The target was an Rrf2 family transcriptional regulator from Bacillota.

Target sequence: MEITRKTEYAVSALVELAIHPNEHISSKIIASRQEIPTNFLPQIMALLSAEGWVVGVRGPGGGVRLAVEPENITVYDVIELIEGPIAISKCLGTEISCQREGGCPMQPVWLEAQKEFTKVLQRTTIADLVRNTP

Starting nanobody, numbered sequentially rather than by an antibody scheme: QVQLVESGGRLVQTGGSLRLSCAASGDTFIRYYMGWFRQAPGKEREFVAAIGRHHTVTYYADSVAGRFTISRDNAKNTVALQMNSLKPEDTAIYYCAAGLDPIFYGAYDYWGQGTQVTVSS

The predicted pose of the binder on its target:
């Protein structure tokens, strides 16, 4: 399992928007400031908009802004939206496949490892990342 | 501690539709990953559907995919399960569940009392 650059770009876009919470910022400016390749940005923004995290305004002076408080978006939320569920074992991907065979003896171990792995990501918000920006 | 109360279970005909609702109280709702489980008589409790802390990340058991839709309303502190094309094998007590860990890895720590859904032929 690996966090892709698409996820990193999504986090960077959200941080940029959170720095300017009352402004509409064009996608080009977001891409320029955060060094996001323009071929990634449309699909990232579509996902963020569908989740209700950003809203857009068309026309001159338009752009996007955050539609939710940055304290309510965790890094884990962004990973889950972009990558889908993080699972270090296929048993963690669907509970049904492991449990229907009388229980997988390793599943409790994988669950614990997964919880520890994701713990920092679940408690780190976009607002926290803004505060960590030099 | 979050508290969960299900509603909406009743008797319906095969092919019918039903909407279950779960009201959450006692804690900040957006903290929780939400799910629905069901238990038929003499069977183990089984996963039905789950939803992330927001509204587009959803998961379904294969047996209900395409027929059931989970949704949440973070302003009203509710999660719902829309059940369409109901079959007799959907007969069960349906439980709302909540957890602080991501949907698939965590045991859901908080459970409602359940609501009975009965699908007649």
């Amino acid at each position: 399992m690996e966090i892709t650059r698409k996820t990193e770009y999504a986090v960077s876009a959200l941080v940029e928007l959170a720095i300017h919470p009352n402004e509409h910022i064009s996608s080009k400016i977001i891409a320029s400031r955060q060094e996001i390749p323009t071929n990634f940005l449309p699909q990232i923004m579509a996902l963020l908009s569908a989740e209700g995290w950003v809203v857009g305004v068309r026309g001159p002076g338009g752009g996007v802004r955050l539609a939710v408080e940055p304290e309510n978006i965790t890094v884990y939320d962004v990973i889950e939206l972009i990558e889908g569920p993080i699972a270090i074992s296929k048993c963690l991907g669907t509970e049904i496949s492991c449990q229907r065979e009388g229980g997988c003896p390793m599943q409790p171990v994988w669950l614990e490892a997964q919880k520890e792995f994701t713990k920092v990501l679940q408690r780190t918000t976009i607002a926290d990342l803004v505060r960590n920006t030099p | 501690q979050v508290q969960l109360v299900e509603s909406g279970g009743r008797l319906v005909q095969t092919g019918g539709s039903l909407r279950l609702s779960c009201a959450a109280s006692g804690d900040t709702f957006i903290r929780y990953y939400m799910g629905w489980f069901r238990q038929a008589p003499g069977k183990e409790r089984e996963f039905v559907a789950a939803i992330g802390r927001h509204h587009t990340v959803t998961y379904y058991a294969d047996s209900v995919a395409g027929r059931f839709t989970i949704s949440r309303d973070n302003a009203k502190n509710t999660v719902a399960l829309q059940m369409n094309s109901l079959k007799p094998e959907d007969t069960a007590i349906y439980y709302c569940a909540a957890g602080l860990d991501p949907i698939f890895y965590g045991a859901y720590d908080y459970w409602g009392q359940g609501t009975q859904v009965t699908v007649s032929s």

All structures and effects on binding described here were computational predictions, not measurements.

## Trial 1: T56N

The binder's Thr56, in CDR2, lay against the target's Glu51 and hydrogen-bonded to it through both backbone and side chain. With T56N in place, the binder was predicted to bind far worse than the starting design, which remained the incumbent. The variant could not be placed reliably on the target, so its contacts were unknown. Asparagine is more polar than threonine and lacks its methyl group, which may have suited this spot poorly.

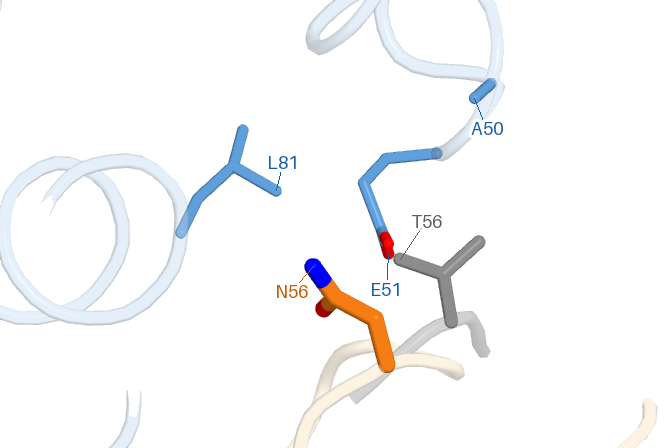
T56N, with the old side chain in gray, the new one in orange, and target residues Ala50, Glu51 and Leu81 in blue. Only one of the repeated predictions is pictured each time, with dashes for its possible hydrogen bonds; the text follows the consensus of the predictions, so the two can differ.

## Trial 2: R53W

Arg53, also in CDR2, formed a salt bridge with the target's Asp77. According to the prediction, the R53W variant bound far worse than the incumbent. No dependable binding geometry emerged. Tryptophan is neutral, rigid and bulky, so either the lost charge or a poor fit could have been responsible.

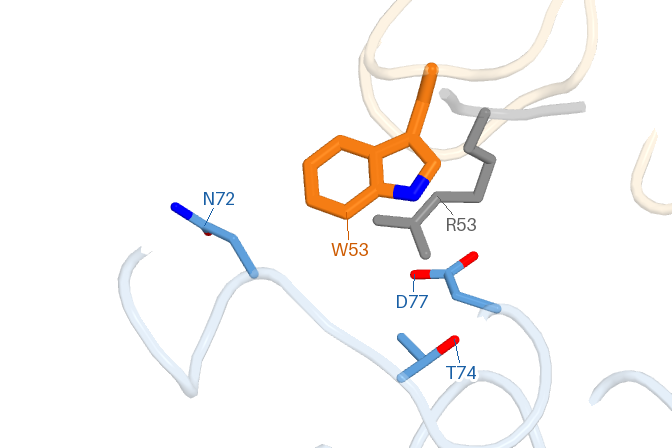
R53W beside target residues Asn72, Thr74 and Asp77.

## Trial 3: R53K

R53K replaced the same arginine, the partner of the target's Asp77, with another positive residue. Modelled binding was weaker than in the incumbent, and the mutation was dropped. The variant's placement was uncertain, but the result suggested that charge alone was insufficient. Arginine reaches farther than lysine, and its flat guanidinium group offers more hydrogen bonds.

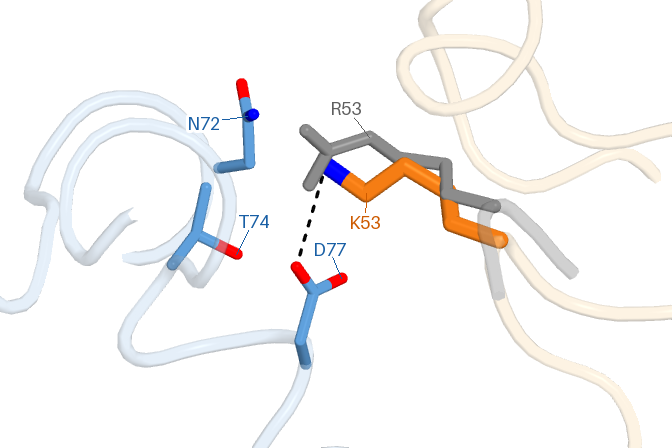
R53K with the target's Asn72, Thr74 and Asp77.

## Trial 4: H55D

His55 in CDR2 only grazed the target's Glu51. Computed against the incumbent, H55D was strongly negative for binding. There was no trustworthy complex to inspect, but a carboxylate placed near Glu51 would plausibly be repelled. Even a residue with little direct contact can be sensitive to neighbouring charge.

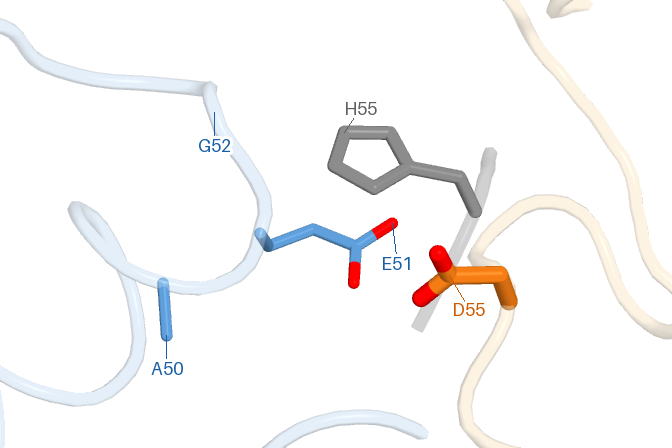
H55D near target residues Ala50, Glu51 and Gly52.

## Trial 5: Y33M/L100N

Tyr33 in CDR1 lightly brushed the target's Tyr76, Asp77, Glu80 and Gln122, while Leu100 in CDR3 made a backbone hydrogen bond to that glutamine. With Y33M/L100N, predicted binding fell steeply below the incumbent's. The resulting complex was too uncertain to explain why. The pair removed an aromatic ring and made a hydrophobic position polar, and neither change could be blamed individually.

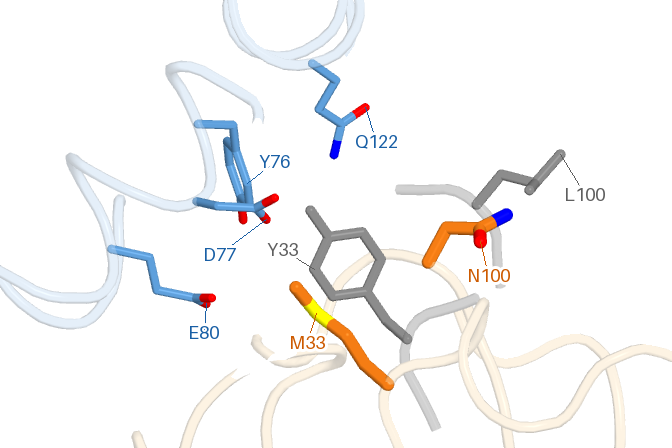
Y33M/L100N with target residues Tyr76, Asp77, Glu80 and Gln122.

## Trial 6: T56Y/P102V

This trial changed the binder's Thr56, hydrogen-bonded to the target's Glu51, and CDR3's Pro102, which rested on the target's Tyr76 and Gln122. Carrying T56Y/P102V, the binder was expected to bind much less well than the incumbent. Its position on the target was unresolved. Tyrosine may have been too large, or replacing proline may have loosened CDR3.

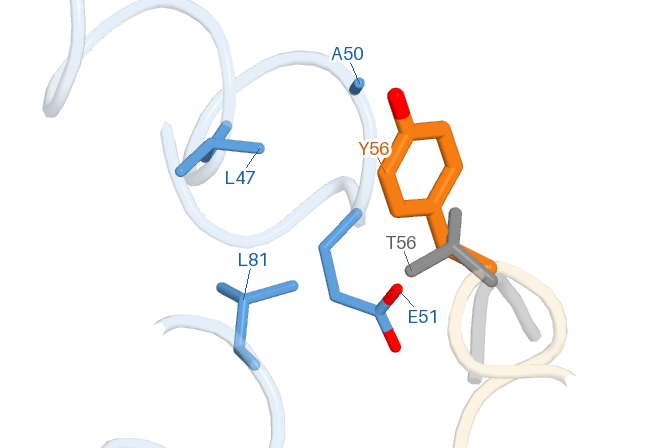
T56Y among target residues Leu47, Ala50, Glu51 and Leu81.

## Trial 7: T56L

T56L put a purely hydrocarbon side chain in place of the threonine that hydrogen-bonded to the target's Glu51. The prediction had this variant binding better, and it became the incumbent. Leu56 kept the backbone hydrogen bond and the contact with Glu51, and also reached the target's Ala50 and Leu81. Covering that nonpolar patch probably outweighed the lost side-chain hydrogen bond, a reading consistent with asparagine's poor showing.

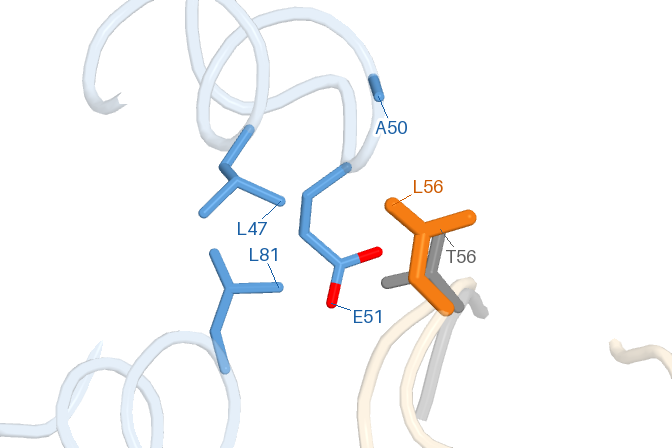
T56L with the target's Leu47, Ala50, Glu51 and Leu81.

## Trial 8: V57I

Val57 in CDR2 sat against the target's Glu80 and Leu81, and V57I lengthened it by one carbon. Predicted binding was weaker than in the T56L incumbent, so valine stayed. Ile57 touched the same residues, and the binder's His55 settled against the target's Glu51. These contacts did not explain the decline.

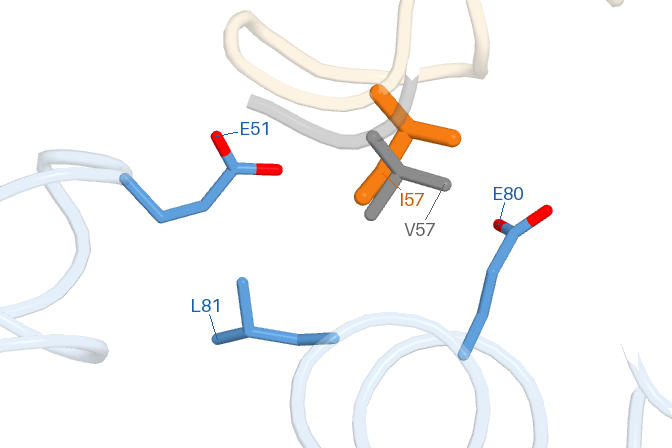
V57I beside target residues Glu51, Glu80 and Leu81.

## Trial 9: R53H/F104W

In the incumbent, Arg53 paired with the target's Asp77, and Phe104 in CDR3 leaned on the target's Thr94. The computed effect of R53H/F104W on binding was strongly negative. No reliable arrangement of the two proteins was found. Histidine is short and mostly neutral, so loss of the salt bridge was a likely contributor, although the effect of F104W could not be separated.

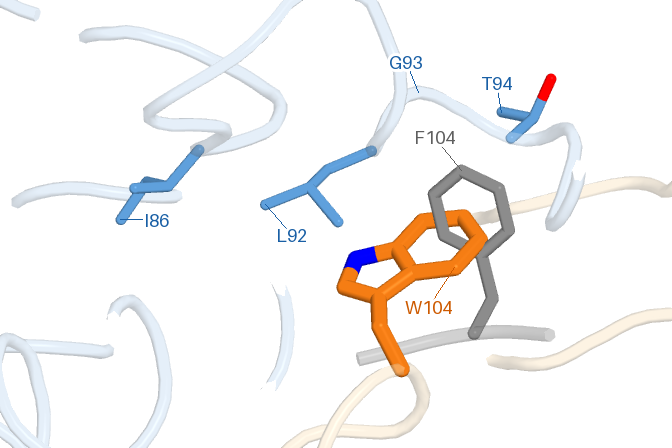
F104W with target residues Ile86, Leu92, Gly93 and Thr94.

## Trial 10: R53N

R53N offered the target's Asp77 a small, neutral amide in place of its arginine partner. Predicted binding moved sharply downward from the incumbent's. The new contacts could not be assigned with confidence. Like the other replacements at this position, asparagine suggested a need for arginine's combination of charge, reach and hydrogen bonding.

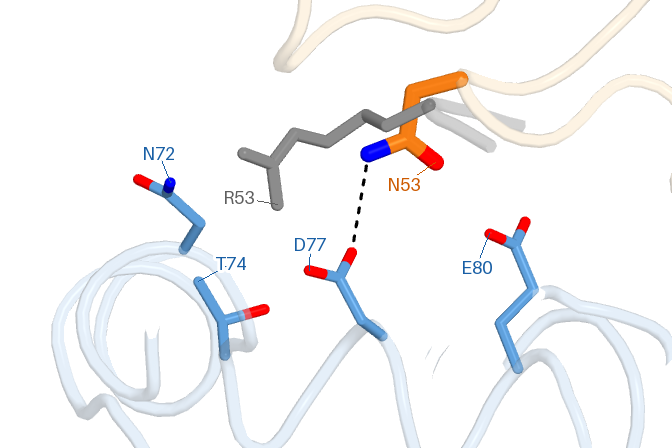
R53N near the target's Asn72, Thr74, Asp77 and Glu80.

## Trial 11: P102R

The binder's Pro102 contacted the target's Tyr76 and Gln122. With P102R in place, the binder was predicted to bind about as well as the incumbent, which was retained. Arg102 still lay against Tyr76, formed a salt bridge with the target's Glu80, and made a backbone hydrogen bond to Gln122. The cost of desolvating and ordering a flexible, charged side chain may have cancelled those gains.

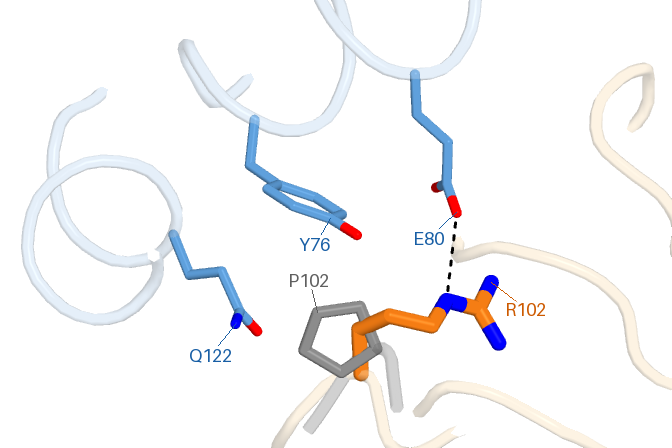
P102R with target residues Tyr76, Glu80 and Gln122.

## Trial 12: H54W

His54 in CDR2 nestled among the target's Glu51, Trp53 and Asp77, hydrogen-bonding to the latter two and to the target backbone at Asn72. According to the prediction, the H54W variant bound better, making H54W/T56L the incumbent.

Trp54 touched all of those residues, extended to the target's Val68, and kept the hydrogen bond to Asp77. The binder's Arg53 took over hydrogen bonding to the Asn72 backbone, while Ile30 in CDR1 lost contact with that residue. The larger indole ring probably filled the site more completely while still supplying a hydrogen-bond donor.

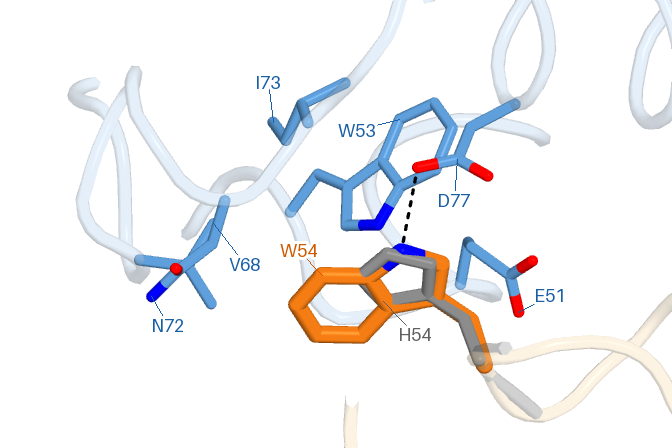
H54W among target residues Glu51, Trp53, Val68, Asn72, Ile73 and Asp77.

## Trial 13: L56I/P102Q

The binder's Leu56 covered the target's Ala50, Glu51 and Leu81, while its Pro102 met the target's Tyr76 and Gln122. In the L56I/P102Q variant, modelled binding was weaker than in the incumbent, and neither mutation was kept.

Ile56 retained leucine's contacts. Gln102 touched the target's Tyr76 and Thr118 and hydrogen-bonded to its Tyr76, Gln114 and Ile86 backbone. Elsewhere in the binder, Val57 gained contact with target Leu81 and Asp101 a salt bridge to target Lys115, but Leu100 lost its backbone hydrogen bond to Gln122. That loss, a more flexible CDR3 or isoleucine's different branching could each have outweighed the additions.

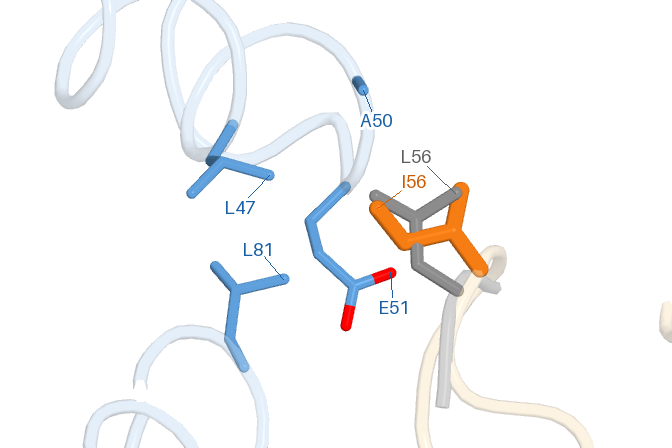
L56I beside target residues Leu47, Ala50, Glu51 and Leu81.

## Trial 14: H55R/G106H

The incumbent's His55 hydrogen-bonded to the target's Glu51, while Gly106 in CDR3 had no lasting contact with the target. With H55R/G106H, predicted binding moved upward, and both mutations joined the incumbent.

Arg55 lay along Glu51 and kept the hydrogen bond from its own backbone, though histidine's bond to the Glu51 backbone was gone. His106 only skimmed the target's Gln107 and Leu111, and the binder's Asp101 gained close contact and a salt bridge with the target's Lys115. A positive charge near Glu51 may have helped, which would fit the H55D result, but His106 might equally have shifted CDR3 favorably. Neither mutation was tested alone.

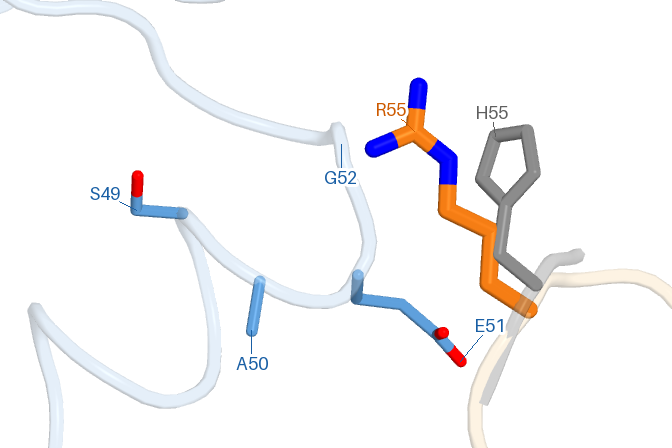
H55R with target residues Ser49, Ala50, Glu51 and Gly52.

## Trial 15: Y33E/L56F

The binder's Tyr33 made glancing contact with the target's Tyr76, Asp77, Glu80 and Gln122, and its Leu56 fitted against the target's Ala50, Glu51 and Leu81. Computed against the incumbent, Y33E/L56F was strongly negative for binding and was discarded. Without a credible bound structure, the cause remained open. Glutamate may have been repelled by Asp77 and Glu80, or phenylalanine may have crowded the space that held leucine.

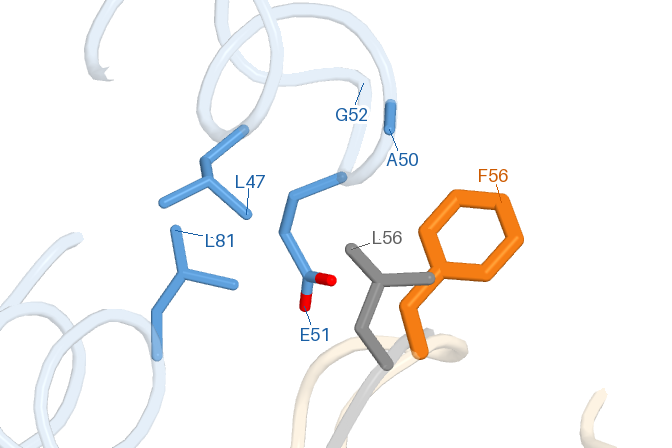
L56F among target residues Leu47, Ala50, Glu51, Gly52 and Leu81.

## The resulting design

The best design carried H54W/H55R/T56L/G106H. It was predicted to bind far better than the starting nanobody, with moderate confidence in the modelled interface.

Final sequence: QVQLVESGGRLVQTGGSLRLSCAASGDTFIRYYMGWFRQAPGKEREFVAAIGRWRLVTYYADSVAGRFTISRDNAKNTVALQMNSLKPEDTAIYYCAAGLDPIFYHAYDYWGQGTQVTVSS

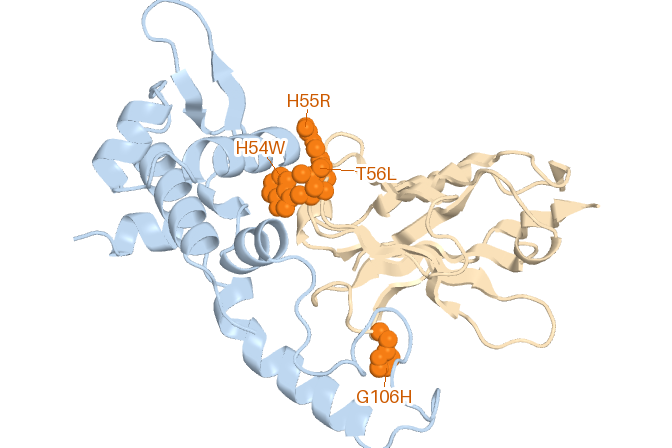
The whole final complex, with the target in pale blue, the binder in pale orange, and side chains that differ from the start as orange spheres.

## What the predictions favored

CDR2 carried most of the modelled interface. The predictions favored arginine at binder position 53, where it formed a salt bridge with the target's Asp77 and hydrogen-bonded to its Thr74 and Asn72 backbone. At position 54 they favored tryptophan, a large ring with a donor for Asp77. Leucine suited position 56, over the target's Ala50 and Leu81, and valine was preferred to isoleucine at 57. The binder's Arg55 and His106 were favored as a pair.

Further support came from binder Tyr59 against target Glu80 and Pro85, and from CDR3, where Leu100, Asp101 and Pro102 engaged the target's Gln122, Lys115 and Tyr76, respectively. Position 102 accepted arginine without predicted benefit.

The predictions argued against replacing the binder's Arg53, even with lysine, and against aspartate at 55 or asparagine at 56. Aromatic residues or isoleucine at 56, and replacements of Tyr33, also looked unfavorable, although that evidence came only from paired mutations. Overall, they favored keeping the arginine anchor, fitting well-shaped hydrophobic side chains next to it, and keeping new negative charge away from the target's acidic residues.